Side-chain swaps in a minibinder for a biotin carboxyl carrier protein

Target, the biotin carboxyl carrier protein of acetyl-CoA carboxylase from a Chloroflexia bacterium: MMRGGGMTELDLAFGTVSIRLRGGPVSATLTTSLGADEPEPPPPPDALGDLLTAPMIGTFYASPTPGTPPFVEAGDAVAAGQIIGIIEAMKIMNEIPAEAGGMVEEVLVANGQPVEFGTPLIRLRLERGTAP

Starting binder, 80 residues: GNTRRVWKFWLRIIYQIKDPEIKKKMLALMAKFYAKYKDKKFLTKAEMKELRNAEREFMIKNGLPEELVDEMERFYEANQ

The site combines a proline-rich target loop (P64, G67, T68, P69 and F71) with the acidic residues E73, D76 and E95. On the binder's first helix, R4 forms a salt bridge with target E73, W7 lies against P69, K8 meets D76, L11 touches P64 and F71, and Y15 reaches P64, F71 and E95. On its second helix, K23 pairs with target E95, L27 rests on P64, M30 touches T68 and P69, and Y34 covers G67, T68 and P69.

None of these binders has been made or assayed, so all structures and binding outcomes are predictions. Each mutant is built from and compared with the incumbent, the best design up to that point. Swaps always refer to binder residues.

1. L27A greatly reduces predicted binding. The leucine on the second helix rests against target P64, whereas the alanine mutant cannot be placed reliably on the target. A methyl group is probably too short to cover the proline ring. The starting design remains the incumbent.

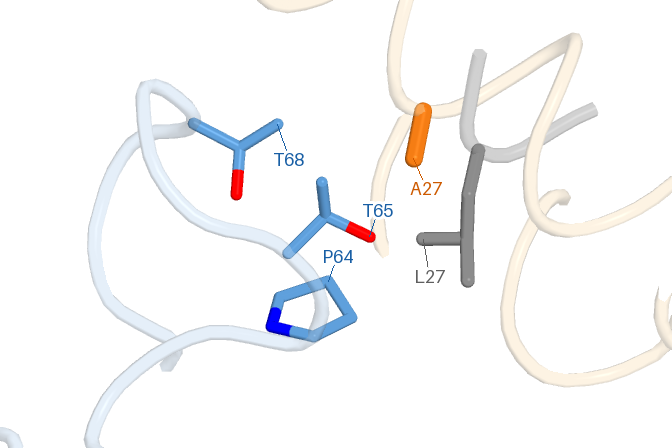
L27A beside target P64, T65 and T68, with the old side chain in gray, the new one in orange and target residues in blue. Each close-up shows one of several predicted models, with close polar atoms joined by dashes; some don't hold up in repeat predictions, and the text doesn't count them.

2. R4K with K8H is expected to give a much weaker binder. The original first-helix residues meet target E73 and D76, and the mutant's position is uncertain. Lysine keeps the charge but lacks arginine's broad hydrogen-bonding group, while histidine is shorter than lysine and mostly neutral. Either swap could be responsible, and neither is kept.

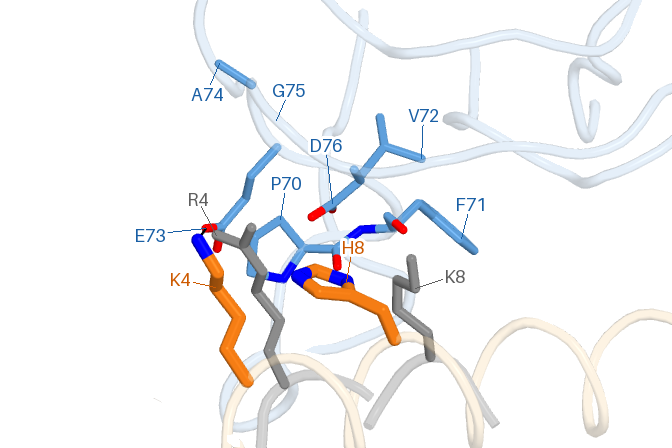
R4K and K8H with the target stretch from P70 to D76.

3. R4P comes out behind in the prediction. It removes the positive charge that pairs with target E73, and no dependable binding geometry emerges. Proline offers nothing to a carboxylate and may also disturb the start of the helix. R4 stays.

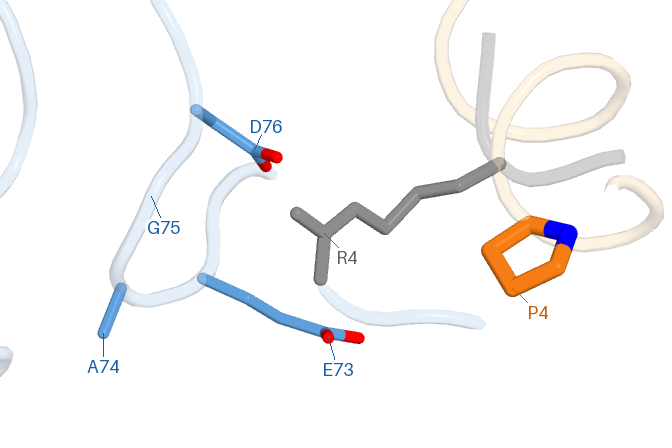
R4P near target E73, A74, G75 and D76.

4. With Y34T, predicted binding is weaker. The tyrosine on the second helix spreads across target G67, T68 and P69, but the mutant's contacts cannot be assigned with confidence. Threonine retains a hydroxyl, yet probably lacks the reach and flat surface needed to cover this loop. The swap is dropped.

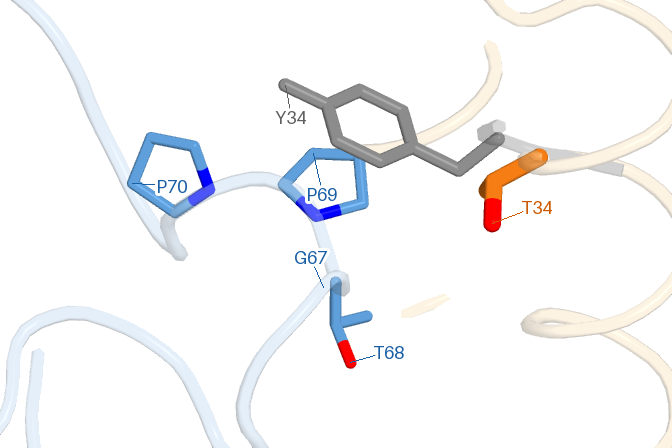
Y34T beside target G67, T68, P69 and P70.

5. R4Y is predicted to be severely damaging, and the model does not settle on a bound arrangement. Tyrosine can donate a hydrogen bond but cannot replace the salt bridge to target E73. Loss of charge would fit the proline result too, although it does not explain why tyrosine fares worse. The incumbent stands.

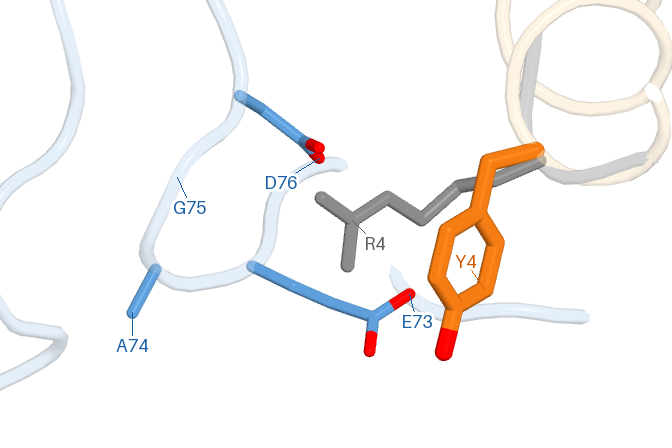
R4Y, overlaid on the earlier design's pose, near target E73 and D76.

6. Combining W7L and Y34E sharply reduces predicted binding. Both original aromatic rings lie against target P69, one from each helix, and the mutant has no reliable placement. Aromatic faces generally suit proline rings, whereas leucine offers less surface and glutamate brings negative charge to an already acidic site. The effects cannot be separated, and both swaps are discarded.

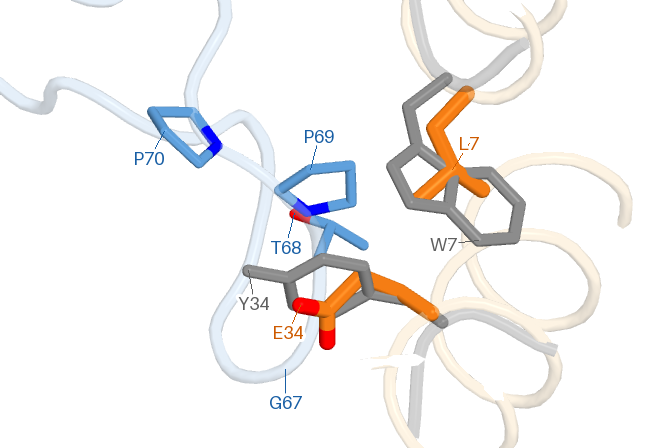
W7L and Y34E, overlaid on the earlier design's pose, with target G67 to P70.

7. Y34F is expected to make a weaker binder. It preserves the ring that lies over target G67, T68 and P69, yet the binding mode becomes uncertain. This suggests that the hydroxyl matters too, though the starting contacts show no hydrogen bond to the target that would explain why. Y34 is retained.

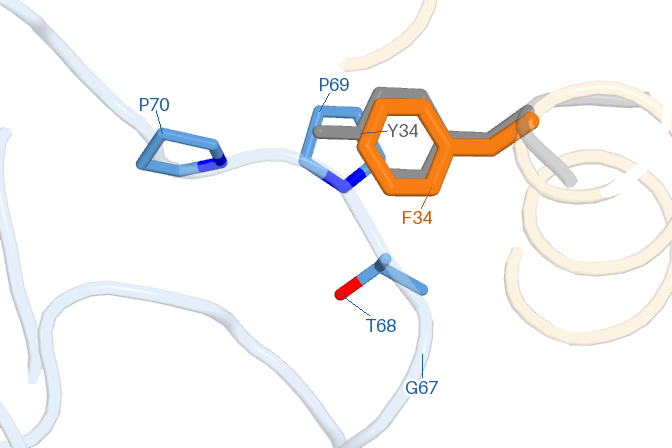
Y34F next to target G67, T68, P69 and P70.

8. Y34S also falls behind the incumbent in the prediction, with no trustworthy fit to the target. Serine is probably too small to span target G67 to P69. Together with threonine and phenylalanine, it suggests that neither a hydroxyl nor a ring alone can stand in for tyrosine. The swap is not kept.

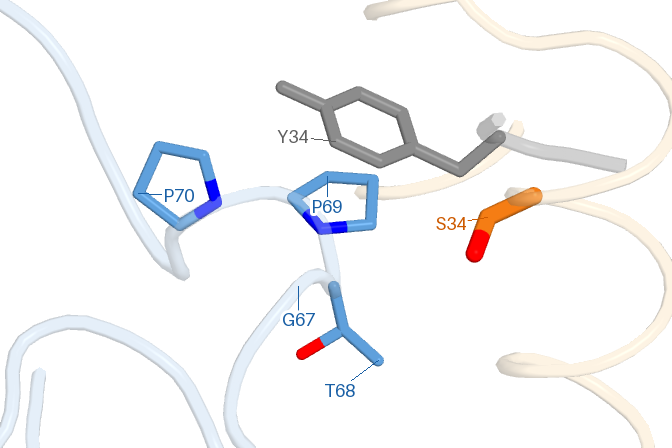
Y34S with the target loop from G67 to P70.

9. Predicted binding is far weaker with L27S. A small polar group replaces the leucine against target P64, and the complex is poorly defined. As with alanine, the likely cost is the loss of nonpolar cover over the proline. L27 stays.

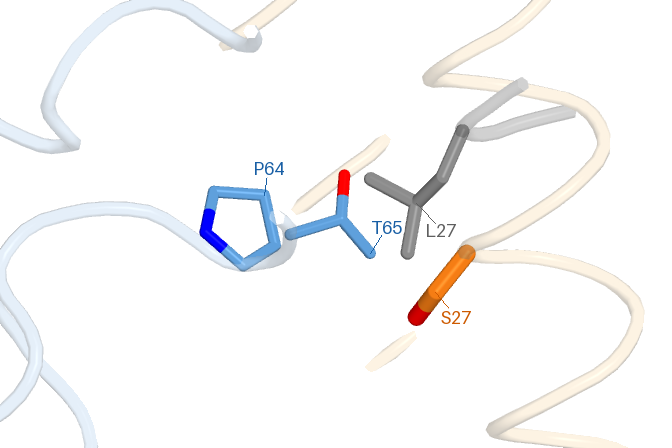
L27S near target P64 and T65.

10. K23Q is predicted to be highly damaging. The lysine on the second helix forms a salt bridge with target E95, and the glutamine mutant cannot be positioned with confidence. Since glutamine is still long and polar, the missing positive charge is the likeliest cause. The incumbent keeps K23.

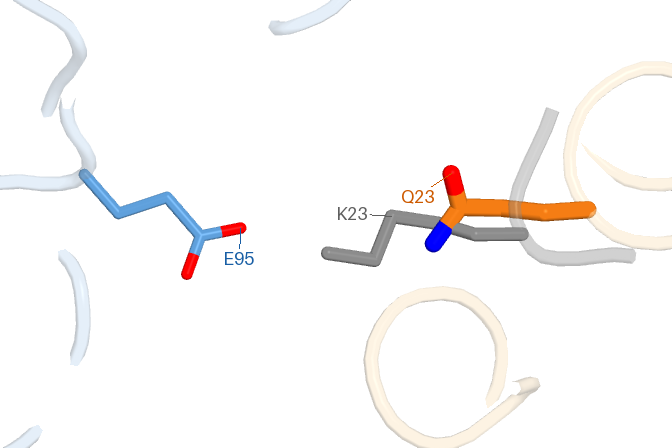
K23Q and target E95.

11. L27H comes out far behind in the prediction and yields no convincing complex. Histidine has more bulk than alanine or serine, but it is flat and polar. The contact with target P64 therefore seems to need a side chain that is both sizeable and aliphatic. The swap is set aside.

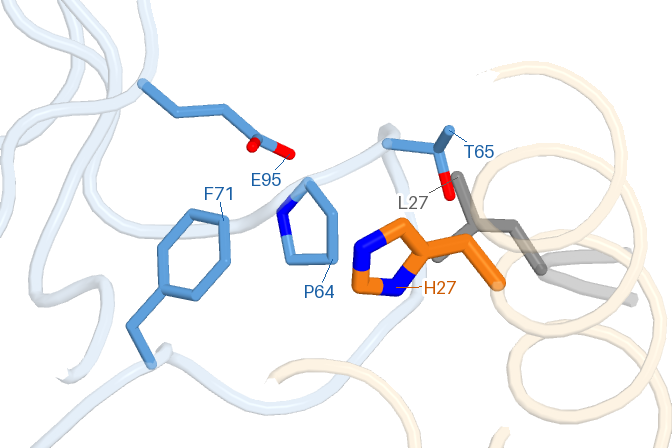
L27H among target P64, T65, F71 and E95.

12. L11Y greatly improves predicted binding. Like the leucine, the tyrosine on the first helix touches target P64 and F71, but it also reaches P69 and forms hydrogen bonds to T68 and the P69 backbone. Elsewhere, binder Y15 loses contact with target P64, and binder M30 with T68. A ring that fits between the prolines and anchors its polar tip in the loop apparently outweighs those losses. This mutant becomes the incumbent.

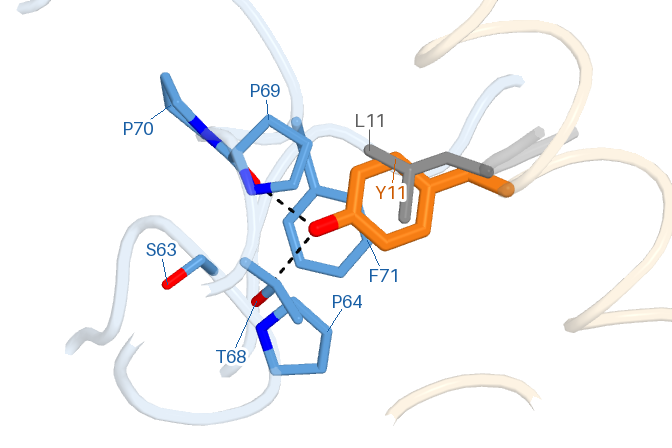
L11Y with target S63, P64, T68, P69, P70 and F71.

13. R4Y and L27H, made together on the new incumbent, give much weaker predicted binding and an uncertain placement. In this incumbent, R4 forms salt bridges with target E73 and D76 and hydrogen bonds to the backbone of P70 and F71, while L27 still rests on P64. Each swap was unfavorable alone in the starting design, and binder Y11 does not rescue the pair. Neither is carried forward.

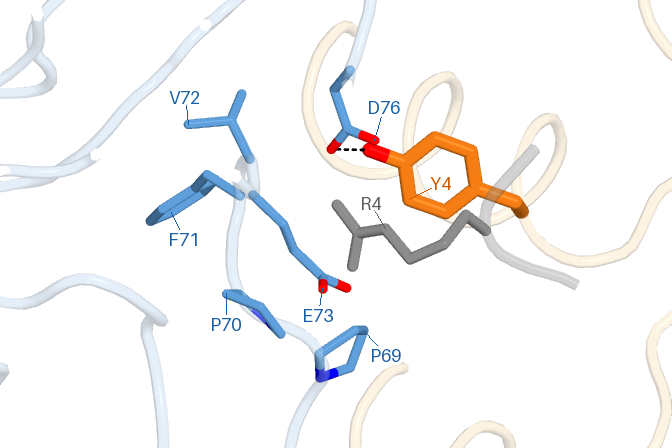
R4Y near target P70, F71, E73 and D76.

14. W10Y is expected to produce a far weaker binder. Neither residue at this first-helix position makes a persistent contact with the target, and the only change at the interface is that binder M30 regains target T68. The contacts do not explain the result, though the larger tryptophan may support the binder's own fold. W10 stays.

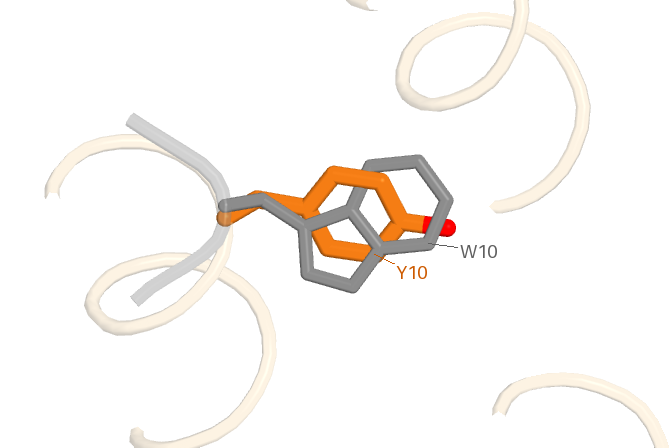
W10Y, with no target residue close enough to be drawn.

15. With Y34K, predicted binding is strongly reduced. The ring over target G67, T68 and P69 gives way to a flexible, charged chain, and the bound position is no longer clear. These loop residues offer lysine no acidic partner, so it probably gains little in return for the lost surface. The incumbent is unchanged.

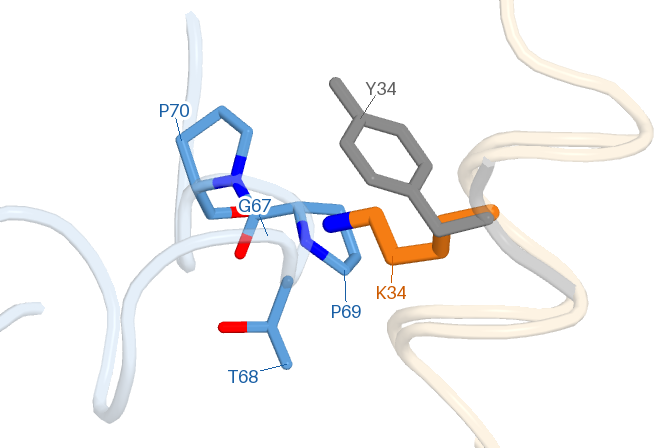
Y34K, overlaid on the earlier design's pose, beside target G67 to P70.

16. M30L together with E67S is predicted to be advantageous. On the second helix, leucine keeps methionine's contact with target P69. Binder position 67, on the fourth helix, has no lasting target contact as either glutamate or serine. The less flexible leucine may sit better on the proline, or removing a negative charge may suit an acidic target, but the contacts do not explain the gain or assign it to either swap. Both enter the new incumbent.

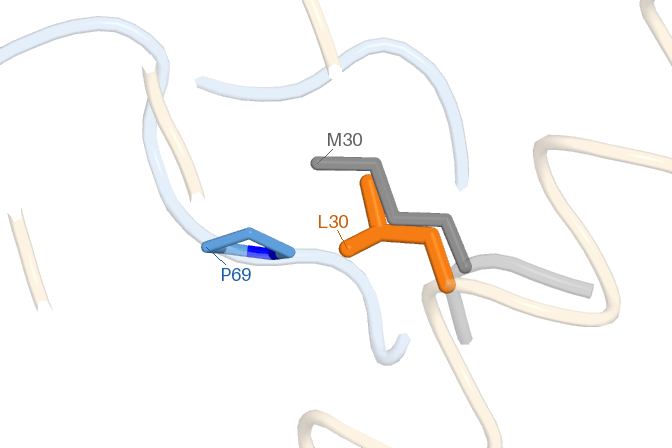
M30L beside target P69.

17. Y11F with L27I comes out behind in the prediction. Phenylalanine still touches target P64, P69 and F71 but loses the hydrogen bonds to T68 and the P69 backbone. Isoleucine keeps the contact with P64, and binder K8 gains one with target D76. The missing hydroxyl is a plausible cause, although isoleucine's different shape may contribute. Both swaps are dropped.

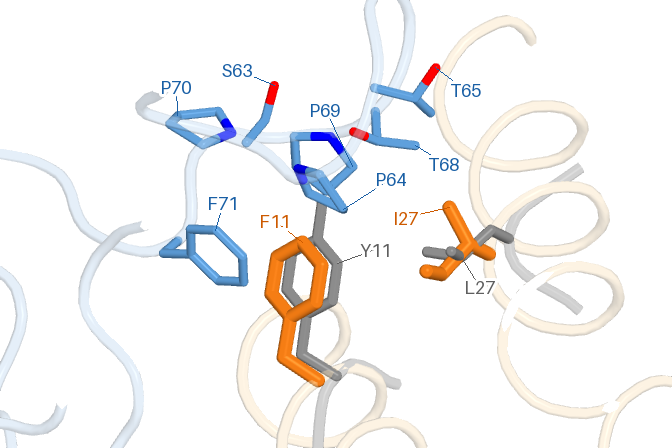
Y11F and L27I with target P64, T68, P69 and F71.

18. Predicted binding is stronger with K8Q. In the incumbent, this first-helix lysine forms a hydrogen bond to the backbone of target A77. Glutamine preserves that bond and also lies against D76. A shorter, neutral amide seems to fit this edge of the site more closely, and the lysine had no salt bridge to lose. The mutant takes over as incumbent.

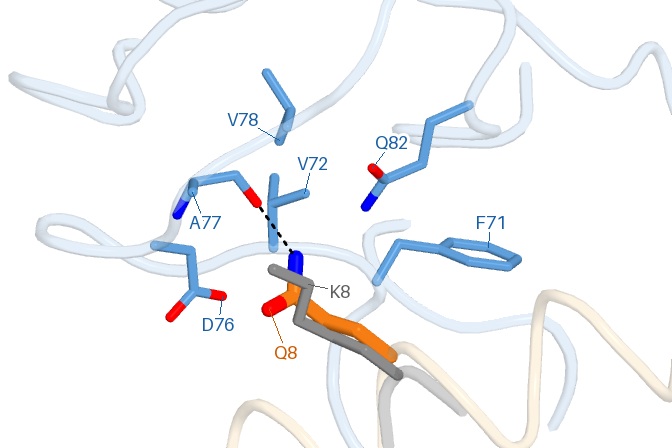
K8Q near target F71, D76, A77, V78 and Q82.

19. Y11V is predicted to be very damaging. Valine still touches target P64 and F71 but gives up P69 and the hydrogen bonds to the loop. Binder R12 picks up target Q82 and binder Y15 returns to P64, evidently without compensating. Like the original leucine, valine appears to lack the reach and polar tip that this position favors. Y11 stays.

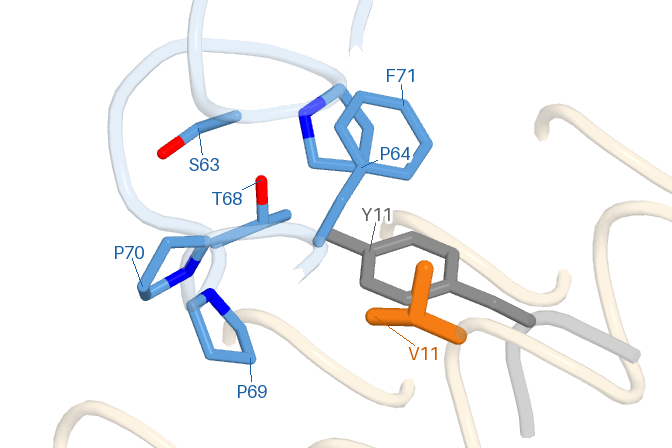
Y11V with target P64, T68, P69 and F71.

The best design overall is mutant 18, which carries K8Q, L11Y, M30L and E67S. Its interface is modelled with confidence, and its predicted binding is far stronger than that of the starting design.

Final binder: GNTRRVWQFWYRIIYQIKDPEIKKKMLALLAKFYAKYKDKKFLTKAEMKELRNAEREFMIKNGLPESLVDEMERFYEANQ

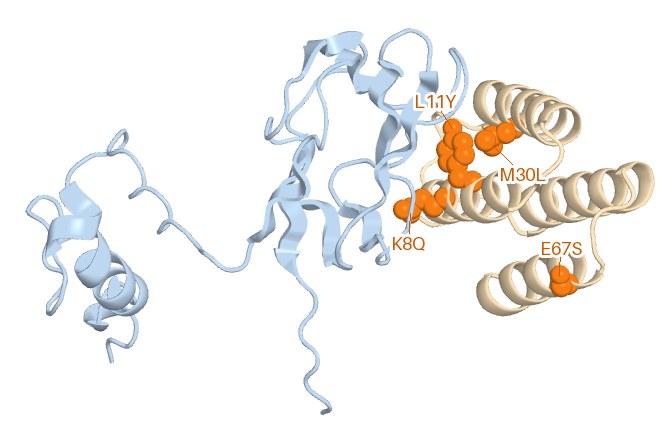
The final complex, with the target in pale blue, the binder in pale orange and side chains that differ from the start as orange spheres.

Against this target, the predictions favor aromatic and aliphatic cover over the proline-rich loop. Tyrosine is preferred at binder position 11, where it meets target P64, P69 and F71 and forms hydrogen bonds to the loop, and at position 34, over G67 to P69. Leucine suits position 27 against P64. Binder W7 and L30 flank target P69, and Y15 touches F71 and E95, although none of these three was varied alone.

Around the loop, the predictions favor positive charge where it pairs directly with an acid: binder R4 with target E73 and D76, and binder K23 with E95. At position 8, a neutral glutamine that reaches the target A77 backbone is preferred to lysine. The changes to avoid are removing the charge at 4 or 23, placing small or polar residues at 27, and replacing the tyrosine at 11 or 34. Binder W10 is also best kept, even though it makes no steady contact with the target.